# Interface variants of an antibody Fv against molybdopterin synthase sulfur carrier subunit

Target, the bacterial molybdopterin synthase sulfur carrier subunit: MRVTVKLFATFRDGRFKVEEWDLPEESRLMDVLQPLNIKPKEVAICLVNGRNVNEQHVLKDGDTIALFPPVGGG

Starting Fv, with heavy (HC) and light (LC) chains each numbered sequentially: VH: QVQLVQSGAEVKKPGASVKVSCKASGYRVLLFLIEWVRQAPRQGLEWMGEILLVSVHKRLNQKFKDRVTMTRDTSTSTVYMELSSLRSEDTAVYYCARNYYWEEDSYWGQGTLVTVSS VL: DIVMTQTPLSLSVTPGQPASISCRSSQSLLNSFGDTLLYWYLHKPGQPPQLLIYEASNRASGVPDRFSGSGSGTDFTLKISRVEAEDVGVYYCMQALQLPPTFGGGTKVEIK

A model of the two together, with the target as the first chain:
């Protein structure tokens, strides 16, 4: 399944702004965070299709994921 | 179970290039972040860079930026590290690994000896 | 780059005796989330490196409890309460706070 991964603020440093990923079926949000070396506690706001989710959220084909770090000197 | 299997030992002359492969297998293998670490006899362990199988994302140690290329083949779940303009100090064992710095599990390939000699 | 300094360069230990290895970083390894990104590896000849300790004080999977890590900020210690023959090798500390991750120079542990 394909998803769009959007990174914001300091999460972009050394990474990317927007990418499309081919994920295995039944992938969860944790399966996106883990290969980025981002702990769930480091994410201030996590949106899937504009709605707040946690790292256990099961992703679907065509989902757009947005990850925001805490506001401030990050 | 996570497994990383590397290509065999190589002998190269100064100025040549070497390309080492790392075939990954395991649960959700395309999500693996694969890093490369080398061990030289006199320099110890040295991180070279990392590459994601699922994306074009890669980060390289600035020391090697001009000489190292990392590529991937998602159809075979294989990553490659190519080091160009080889020098004698590049003689080392090259390891691929999957290590997430906040997890207790650490997975390494068996290592690939690259010998650079005249 | 963060410089990691290990002492001693080598240890020769009588079996069953303790060993202690020191690691110092050129800057604090504490991140803004309260994690200390310091790691200990054992490298035996002919084998890949083996993770012993992650985040300064946590034992990796399958690592015996005779290994313990401690320290904070810039000063860290790996202790082996009773050295065994299988513990022979070169021990490395590593920081993962900043790219590139960097290793200490290593401490060779041998049995007398």
């Amino acid at each position: 399944m394909r998803v769009t991964v959007k990174l914001f603020a300091t999460f972009r440093d050394g990474r990317f702004k927007v990418e499309e990923w081919d994920l295995p079926e039944e992938s969860r949000l944790m399966d996106v965070l883990q290969p980025l070396n981002i702990k769930p506690k480091e994410v201030a706001i996590c949106l899937v299709n504009g709605r707040n989710v946690n790292e256990q959220h099961v992703l679907k084909d065509g989902d757009t994921i947005a990850l925001f770090p805490p506001v401030g000197g990050g | 179970q996570v497994q990383l299997v590397q290509s065999g030992a190589e002998v190269k002359k100064p100025g040549a290039s070497v390309k080492v492969s790392c075939k990954a297998s395991g649960y959700r293998v395309l999500l693996f972040l694969i890093e490369w670490v080398r061990q030289a006899p006199r320099q110890g362990l040295e991180w070279m860079g990392e590459i994601l199988l699922v994306s074009v994302h890669k980060r390289l140690n600035q020391k090697f930026k001009d000489r190292v290329t990392m590529t991937r083949d998602t159809s075979t779940s294989t990553v490659y590290m190519e080091l160009s303009s080889l020098r004698s100090e590049d003689t080392a064992v090259y390891y691929c690994a999957r290590n997430y710095y906040w997890e207790e599990d650490s997975y390494w390939g068996q290592g690939t000896l690259v010998t650079v000699s005249s | 780059d963060i410089v990691m300094t290990q002492t001693p360069l080598s240890l020769s230990v009588t079996p069953g005796q303790p060993a202690s290895i020191s690691c110092r970083s050129s800057q604090s390894l504490l991140n803004s989330f309260g994690d200390t990104l310091l790691y200990w590896y054992l490298h035996k000849p002919g084998q890949p490196p083996q993770l012993l300790i992650y985040e300064a004080s946590n034992r990796a999977s399958g690592v015996p409890d005779r290994f313990s890590g401690s320290g904070s900020g810039t000063d860290f210690t790996l202790k082996i309460s009773r050295v065994e023959a299988e513990d022979v090798g070169v021990y490395y500390c590593m920081q993962a706070l900043q790219l590139p991750p960097t290793f200490g120079g290593g401490t060779k542990v041998e049995i007398k």

All structures and effects on binding were computed, not measured.

## CDR-H2 and CDR-L1

With HC leucine 52 to alanine and LC serine 32 to arginine, the predicted interaction benefited. HC Ala52 kept target Pro35 but lost target Trp21, while LC Arg32, unlike serine, grazed target Pro70 and Gly72. HC Leu33, Val54 and Val56 gained packing, perhaps through a closer fit. Neither mutation could be credited alone, and both were carried forward as the parent.

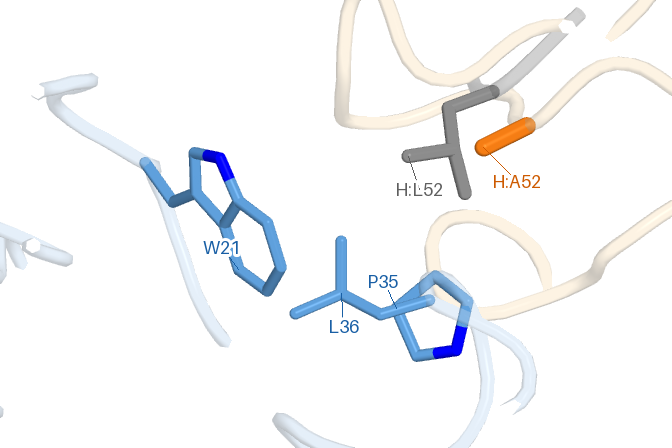
HC leucine 52 (gray) to alanine (orange), with target Trp21, Pro35 and Leu36 in blue. Here and below, any dashes link polar atoms that lie close in one sampled model; the text goes by what most predictions agree on, which may be fewer bonds.

With LC arginine 32 to methionine, predicted binding came out weaker than for the parent. Methionine lay against target Pro70 but no longer reached Gly72, suggesting that the target's glycine-rich tail suited a long polar side chain better.

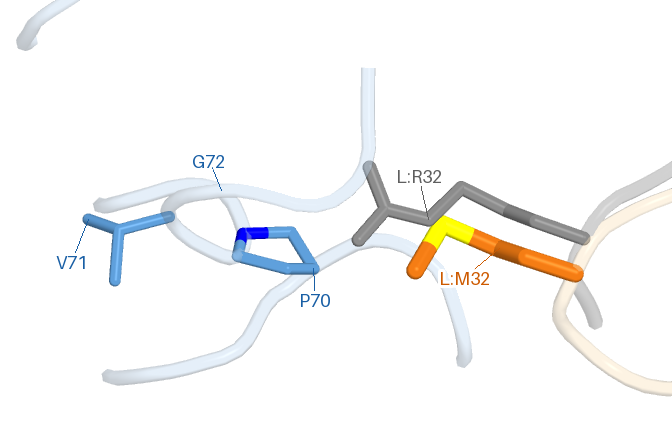
LC arginine 32 to methionine, with target Pro70, Val71 and Gly72.

Our model estimated that HC arginine 59 to tyrosine greatly diminished binding. Arginine had hydrogen-bonded to the backbone of target Asp13, despite the like charge of target Arg15 nearby. The variant could not be placed reliably, leaving its contacts unknown.

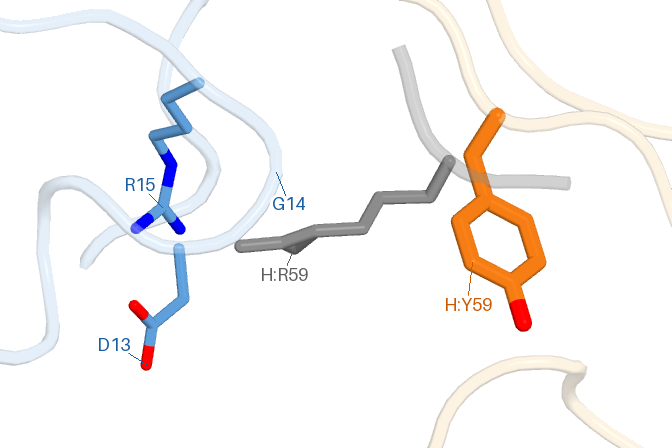
HC arginine 59 to tyrosine, with target Asp13, Gly14 and Arg15.

With HC lysine 58 to leucine and LC aspartate 35 to glutamate installed, the Fv was predicted to be an inferior binder. HC Leu58 still only skimmed target Gly14, and LC Glu35 preserved the salt bridges to target Lys39 and Lys41. LC Phe33 lost target Pro70, but contacts at the mutated sites did not explain the decline.

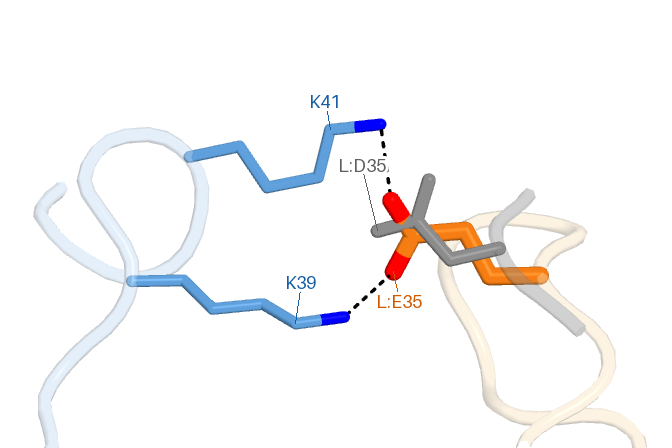
LC aspartate 35 to glutamate, with target Lys39 and Lys41.

The computed effect of HC serine 55 to alanine with HC histidine 57 to arginine was to reduce binding. Alanine kept target Trp21 but lacked the hydroxyl that had bonded to target Glu19. Arginine replaced a hydrogen bond to target Arg15 with a nearby like charge. Either change could have been responsible.

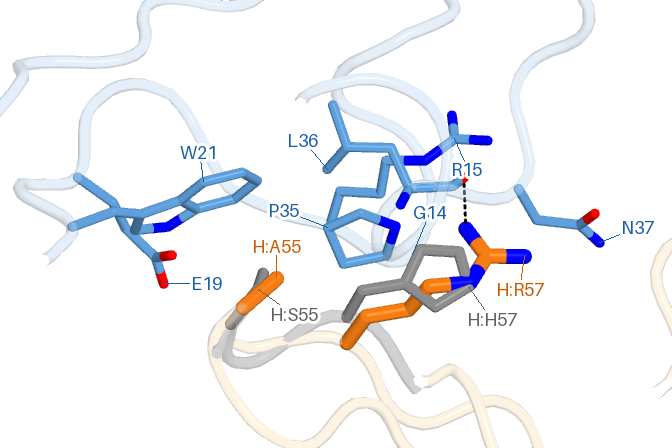
HC serine 55 to alanine and histidine 57 to arginine, with target Arg15, Glu19, Trp21 and Leu36.

## CDR-H1 alongside CDR-H2 and CDR-L1

With HC leucine 31 to isoleucine and HC alanine 52 to glutamate, the modelled interaction suffered severely. Both parent residues had rested on target Pro35, and the leucine also met target Leu23 and Asp31. No dependable structure emerged, so a penalty for placing charge against this nonpolar patch remained conjecture.

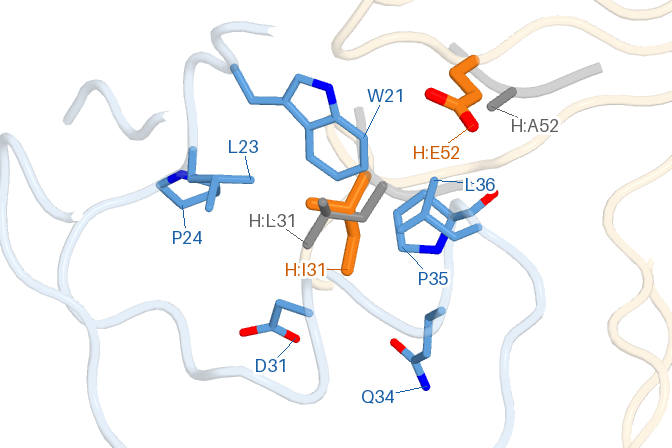
HC leucine 31 to isoleucine and alanine 52 to glutamate, with target Trp21, Leu23, Asp31 and Pro35.

With HC leucine 31 to phenylalanine and HC arginine 59 to lysine, computed binding was weaker than the parent's. Phenylalanine added target Pro24 to the leucine's contacts, whereas lysine lost the bond to the target Asp13 backbone and merely brushed Gly14. That loss may have outweighed the added packing, although the mutations were not separated.

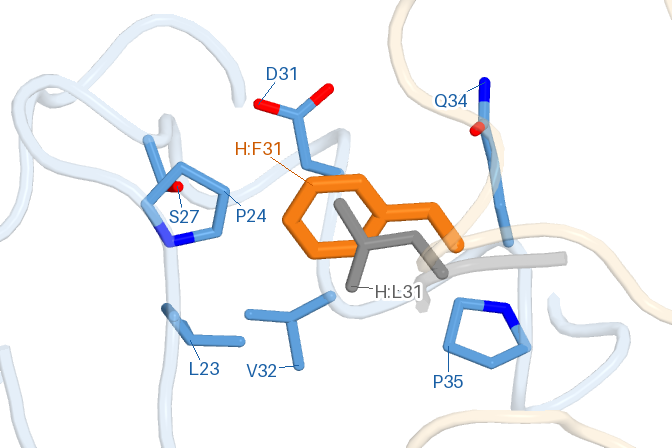
HC leucine 31 to phenylalanine, with target Leu23, Pro24, Asp31 and Pro35.

Our model estimated that HC serine 55 to phenylalanine diminished binding. The ring kept target Trp21 and added Phe16, Pro35 and Leu36, but the hydrogen bond to target Glu19 vanished, and HC Val54 lost its packing. As with the earlier alanine, the missing hydroxyl probably mattered.

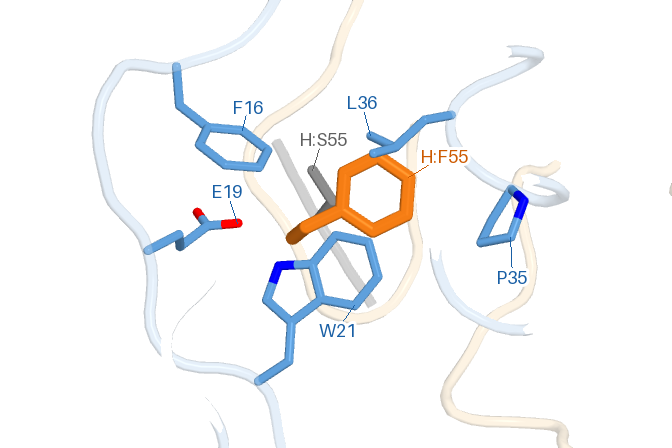
HC serine 55 to phenylalanine, with target Phe16, Glu19, Trp21, Pro35 and Leu36.

Carrying LC phenylalanine 33 to glutamine, the Fv was expected to be a poorer binder. The ring had spanned target Lys41, Glu42 and Pro70, whereas glutamine met only Lys41. A broad aromatic face apparently covered this surface better than a narrow amide.

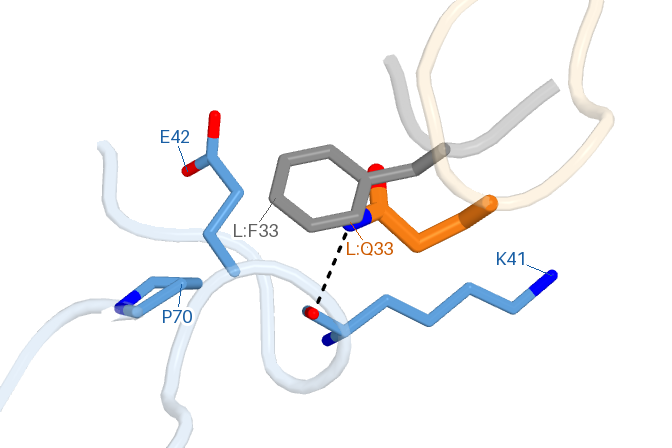
LC phenylalanine 33 to glutamine, with target Lys41, Glu42 and Pro70.

Relative to the parent, HC arginine 28 to lysine reduced predicted binding. Lysine retained the packing and the salt bridge with target Asp31, but lost hydrogen bonds to target Ser27 and the Glu26 backbone. Charge alone seemed insufficient where arginine's guanidinium could engage neighboring acceptors together.

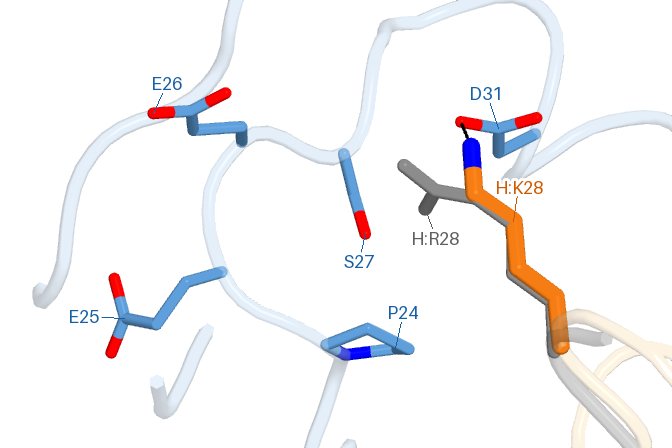
HC arginine 28 to lysine, with target Pro24, Glu26, Ser27 and Asp31.

The predicted interaction between the target and the HC arginine 59 to asparagine variant suffered. Asparagine scarcely reached target Gly14 and missed the Asp13 backbone, while HC His57 lost its hydrogen bond to target Arg15. Together with the tyrosine and lysine variants, this suggested a preference for arginine's reach and hydrogen-bond donors.

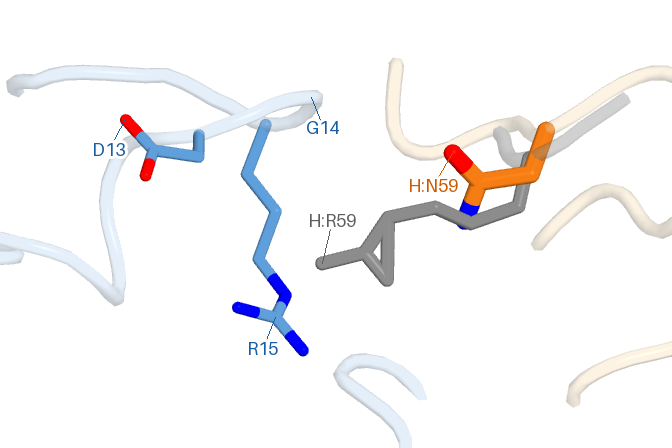
HC arginine 59 to asparagine, with target Asp13, Gly14 and Arg15.

## CDR-H3 and its flanking loops

With HC tyrosine 100 to glycine, predicted binding came out stronger, and this variant became the parent. The ring's contact with target Gln34 disappeared and glycine made no lasting contact, but HC Glu50 gained a hydrogen bond to target Asn37. That bond had also appeared in poorer variants, so relief of crowding or backbone strain in CDR-H3 was another possible cause.

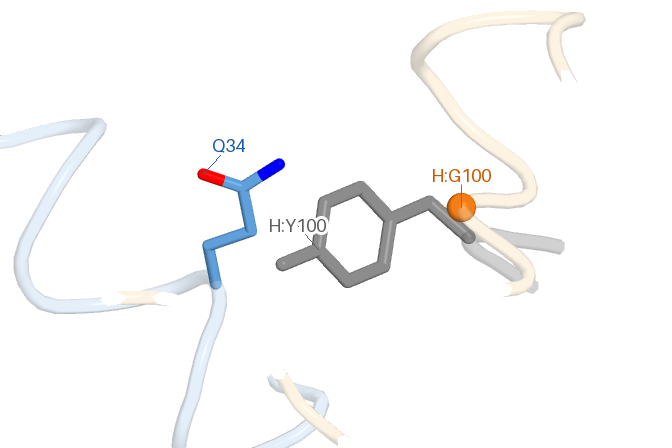
HC tyrosine 100 to glycine, with target Gln34.

Our model estimated that HC leucine 31 to methionine weakened binding. Leucine had contacted target Asp31 in this parent, whereas methionine lay against target Trp21, Leu23 and Pro35. Leucine's shape may have mattered more than wider contact, consistent with the paired isoleucine and phenylalanine variants.

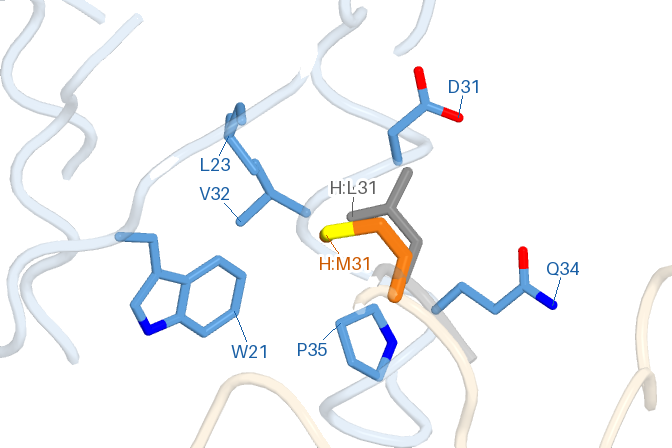
HC leucine 31 to methionine, with target Trp21, Leu23, Asp31 and Pro35.

With LC phenylalanine 33 to asparagine installed, the Fv was predicted to be a far inferior binder. Asparagine stayed against target Lys41 and hydrogen-bonded to its backbone, but lost Glu42. As with glutamine, an amide seemed unable to replace the ring's coverage.

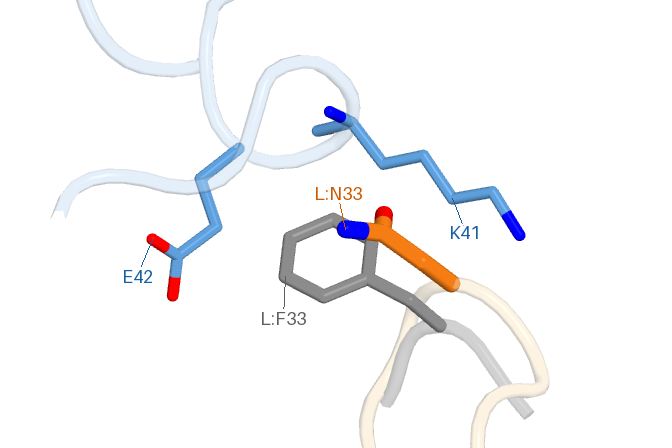
LC phenylalanine 33 to asparagine, with target Lys41 and Glu42.

## CDR-H2 and CDR-H1

The computed effect of HC lysine 58 to proline was to improve binding, and the mutation was retained. Either residue only grazed target Gly14, but with proline HC His57 bonded to the target Arg15 backbone and HC Arg59 settled against Gly14, while HC Val56 lost target Phe16 and Glu19. Proline may have shaped the loop in a way that the earlier leucine could not.

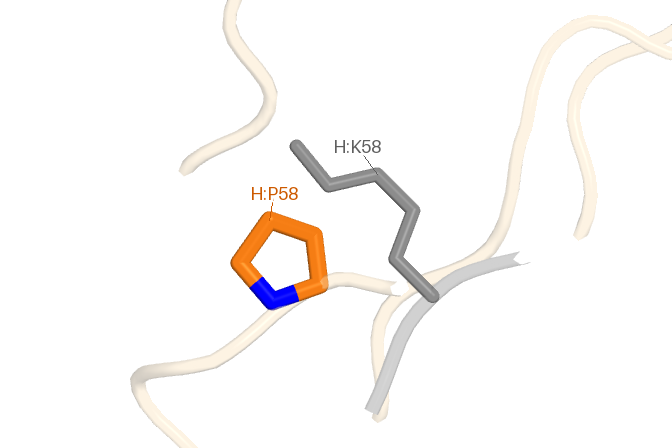
HC lysine 58 to proline, with no target residue near enough to be drawn.

The modelled interaction between the target and the HC leucine 33 to proline variant suffered greatly. Proline kept target Pro35 but lost Asn37. HC Arg28 also lost target Pro24 and Ser27, and HC Glu103 its salt bridge to target Lys39, suggesting that a backbone distortion had spread from CDR-H1.

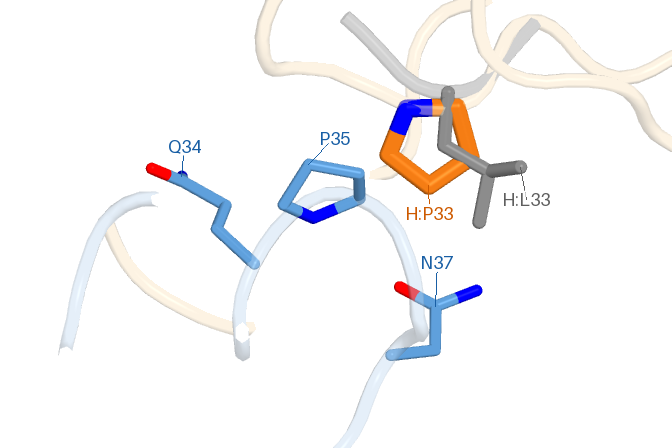
HC leucine 33 to proline, with target Gln34, Pro35 and Asn37.

With HC valine 54 to phenylalanine, predicted binding came out much weaker than for the parent. Phenylalanine kept target Trp21 and Pro35 and added a main-chain hydrogen bond with Asp22. However, HC Leu31 and Ala52 lost target Pro35, and HC Leu33 lost target Asn37, as though the larger ring had pushed its neighbors off the surface.

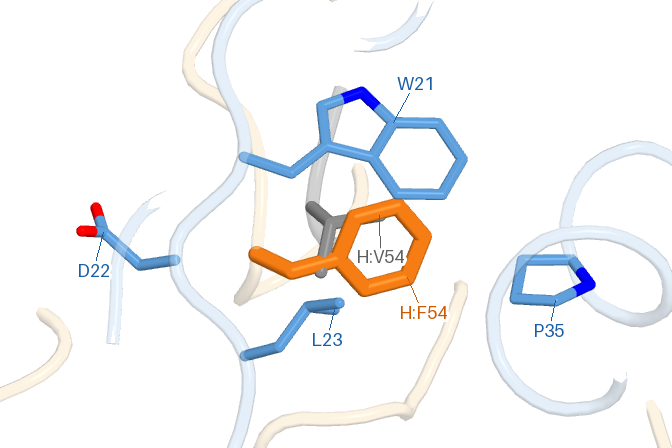
HC valine 54 to phenylalanine, with target Trp21, Asp22, Leu23 and Pro35.

## The whole interface

The best design combined HC leucine 52 to alanine, HC lysine 58 to proline, HC tyrosine 100 to glycine and LC serine 32 to arginine. Its interface was modelled with confidence, and its predicted binding far exceeded that of the starting Fv.

Final sequence: VH: QVQLVQSGAEVKKPGASVKVSCKASGYRVLLFLIEWVRQAPRQGLEWMGEIALVSVHPRLNQKFKDRVTMTRDTSTSTVYMELSSLRSEDTAVYYCARNGYWEEDSYWGQGTLVTVSS VL: DIVMTQTPLSLSVTPGQPASISCRSSQSLLNRFGDTLLYWYLHKPGQPPQLLIYEASNRASGVPDRFSGSGSGTDFTLKISRVEAEDVGVYYCMQALQLPPTFGGGTKVEIK

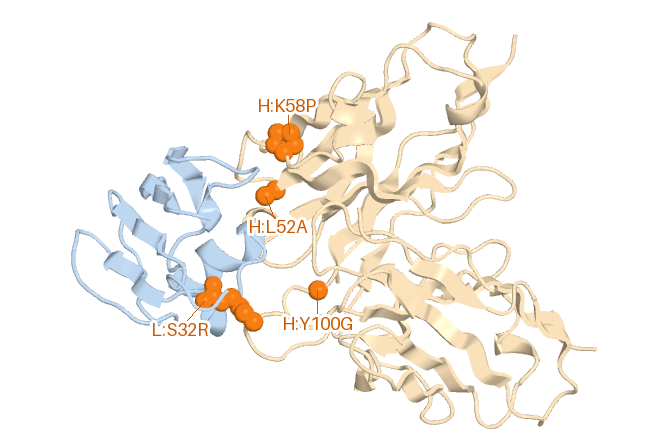
The final complex, with the target pale blue, the binder pale orange and side chains that differ from the start as orange spheres.

The predictions favored small or medium aliphatic side chains around target Trp21 and Pro35, supplied by HC Leu31, Leu33, Ala52 and Val54. Around these, they favored specific polar groups: HC Arg28 at target Ser27 and Asp31, HC Ser55 at target Glu19, and HC His57 and Arg59 along the loop bearing target Arg15. They also preferred aromatic LC Phe33 over target Lys41, Glu42 and Pro70, and LC Arg32 at the target Gly72 backbone.

Acidic HC Glu103 and LC Asp35 paired with target Lys39 and Lys41, respectively. HC Tyr101 lay along the target between Leu33 and Lys39, and HC Trp102 met target Met30, although neither aromatic residue was varied.

Glycine at HC 100 and proline at HC 58 were favored despite little direct contact. The predictions argued against aromatic bulk at HC 54, 55 or 59, proline at HC 33, amides at LC 33 and replacement of the interface arginines, even where a mutation added contacts of its own.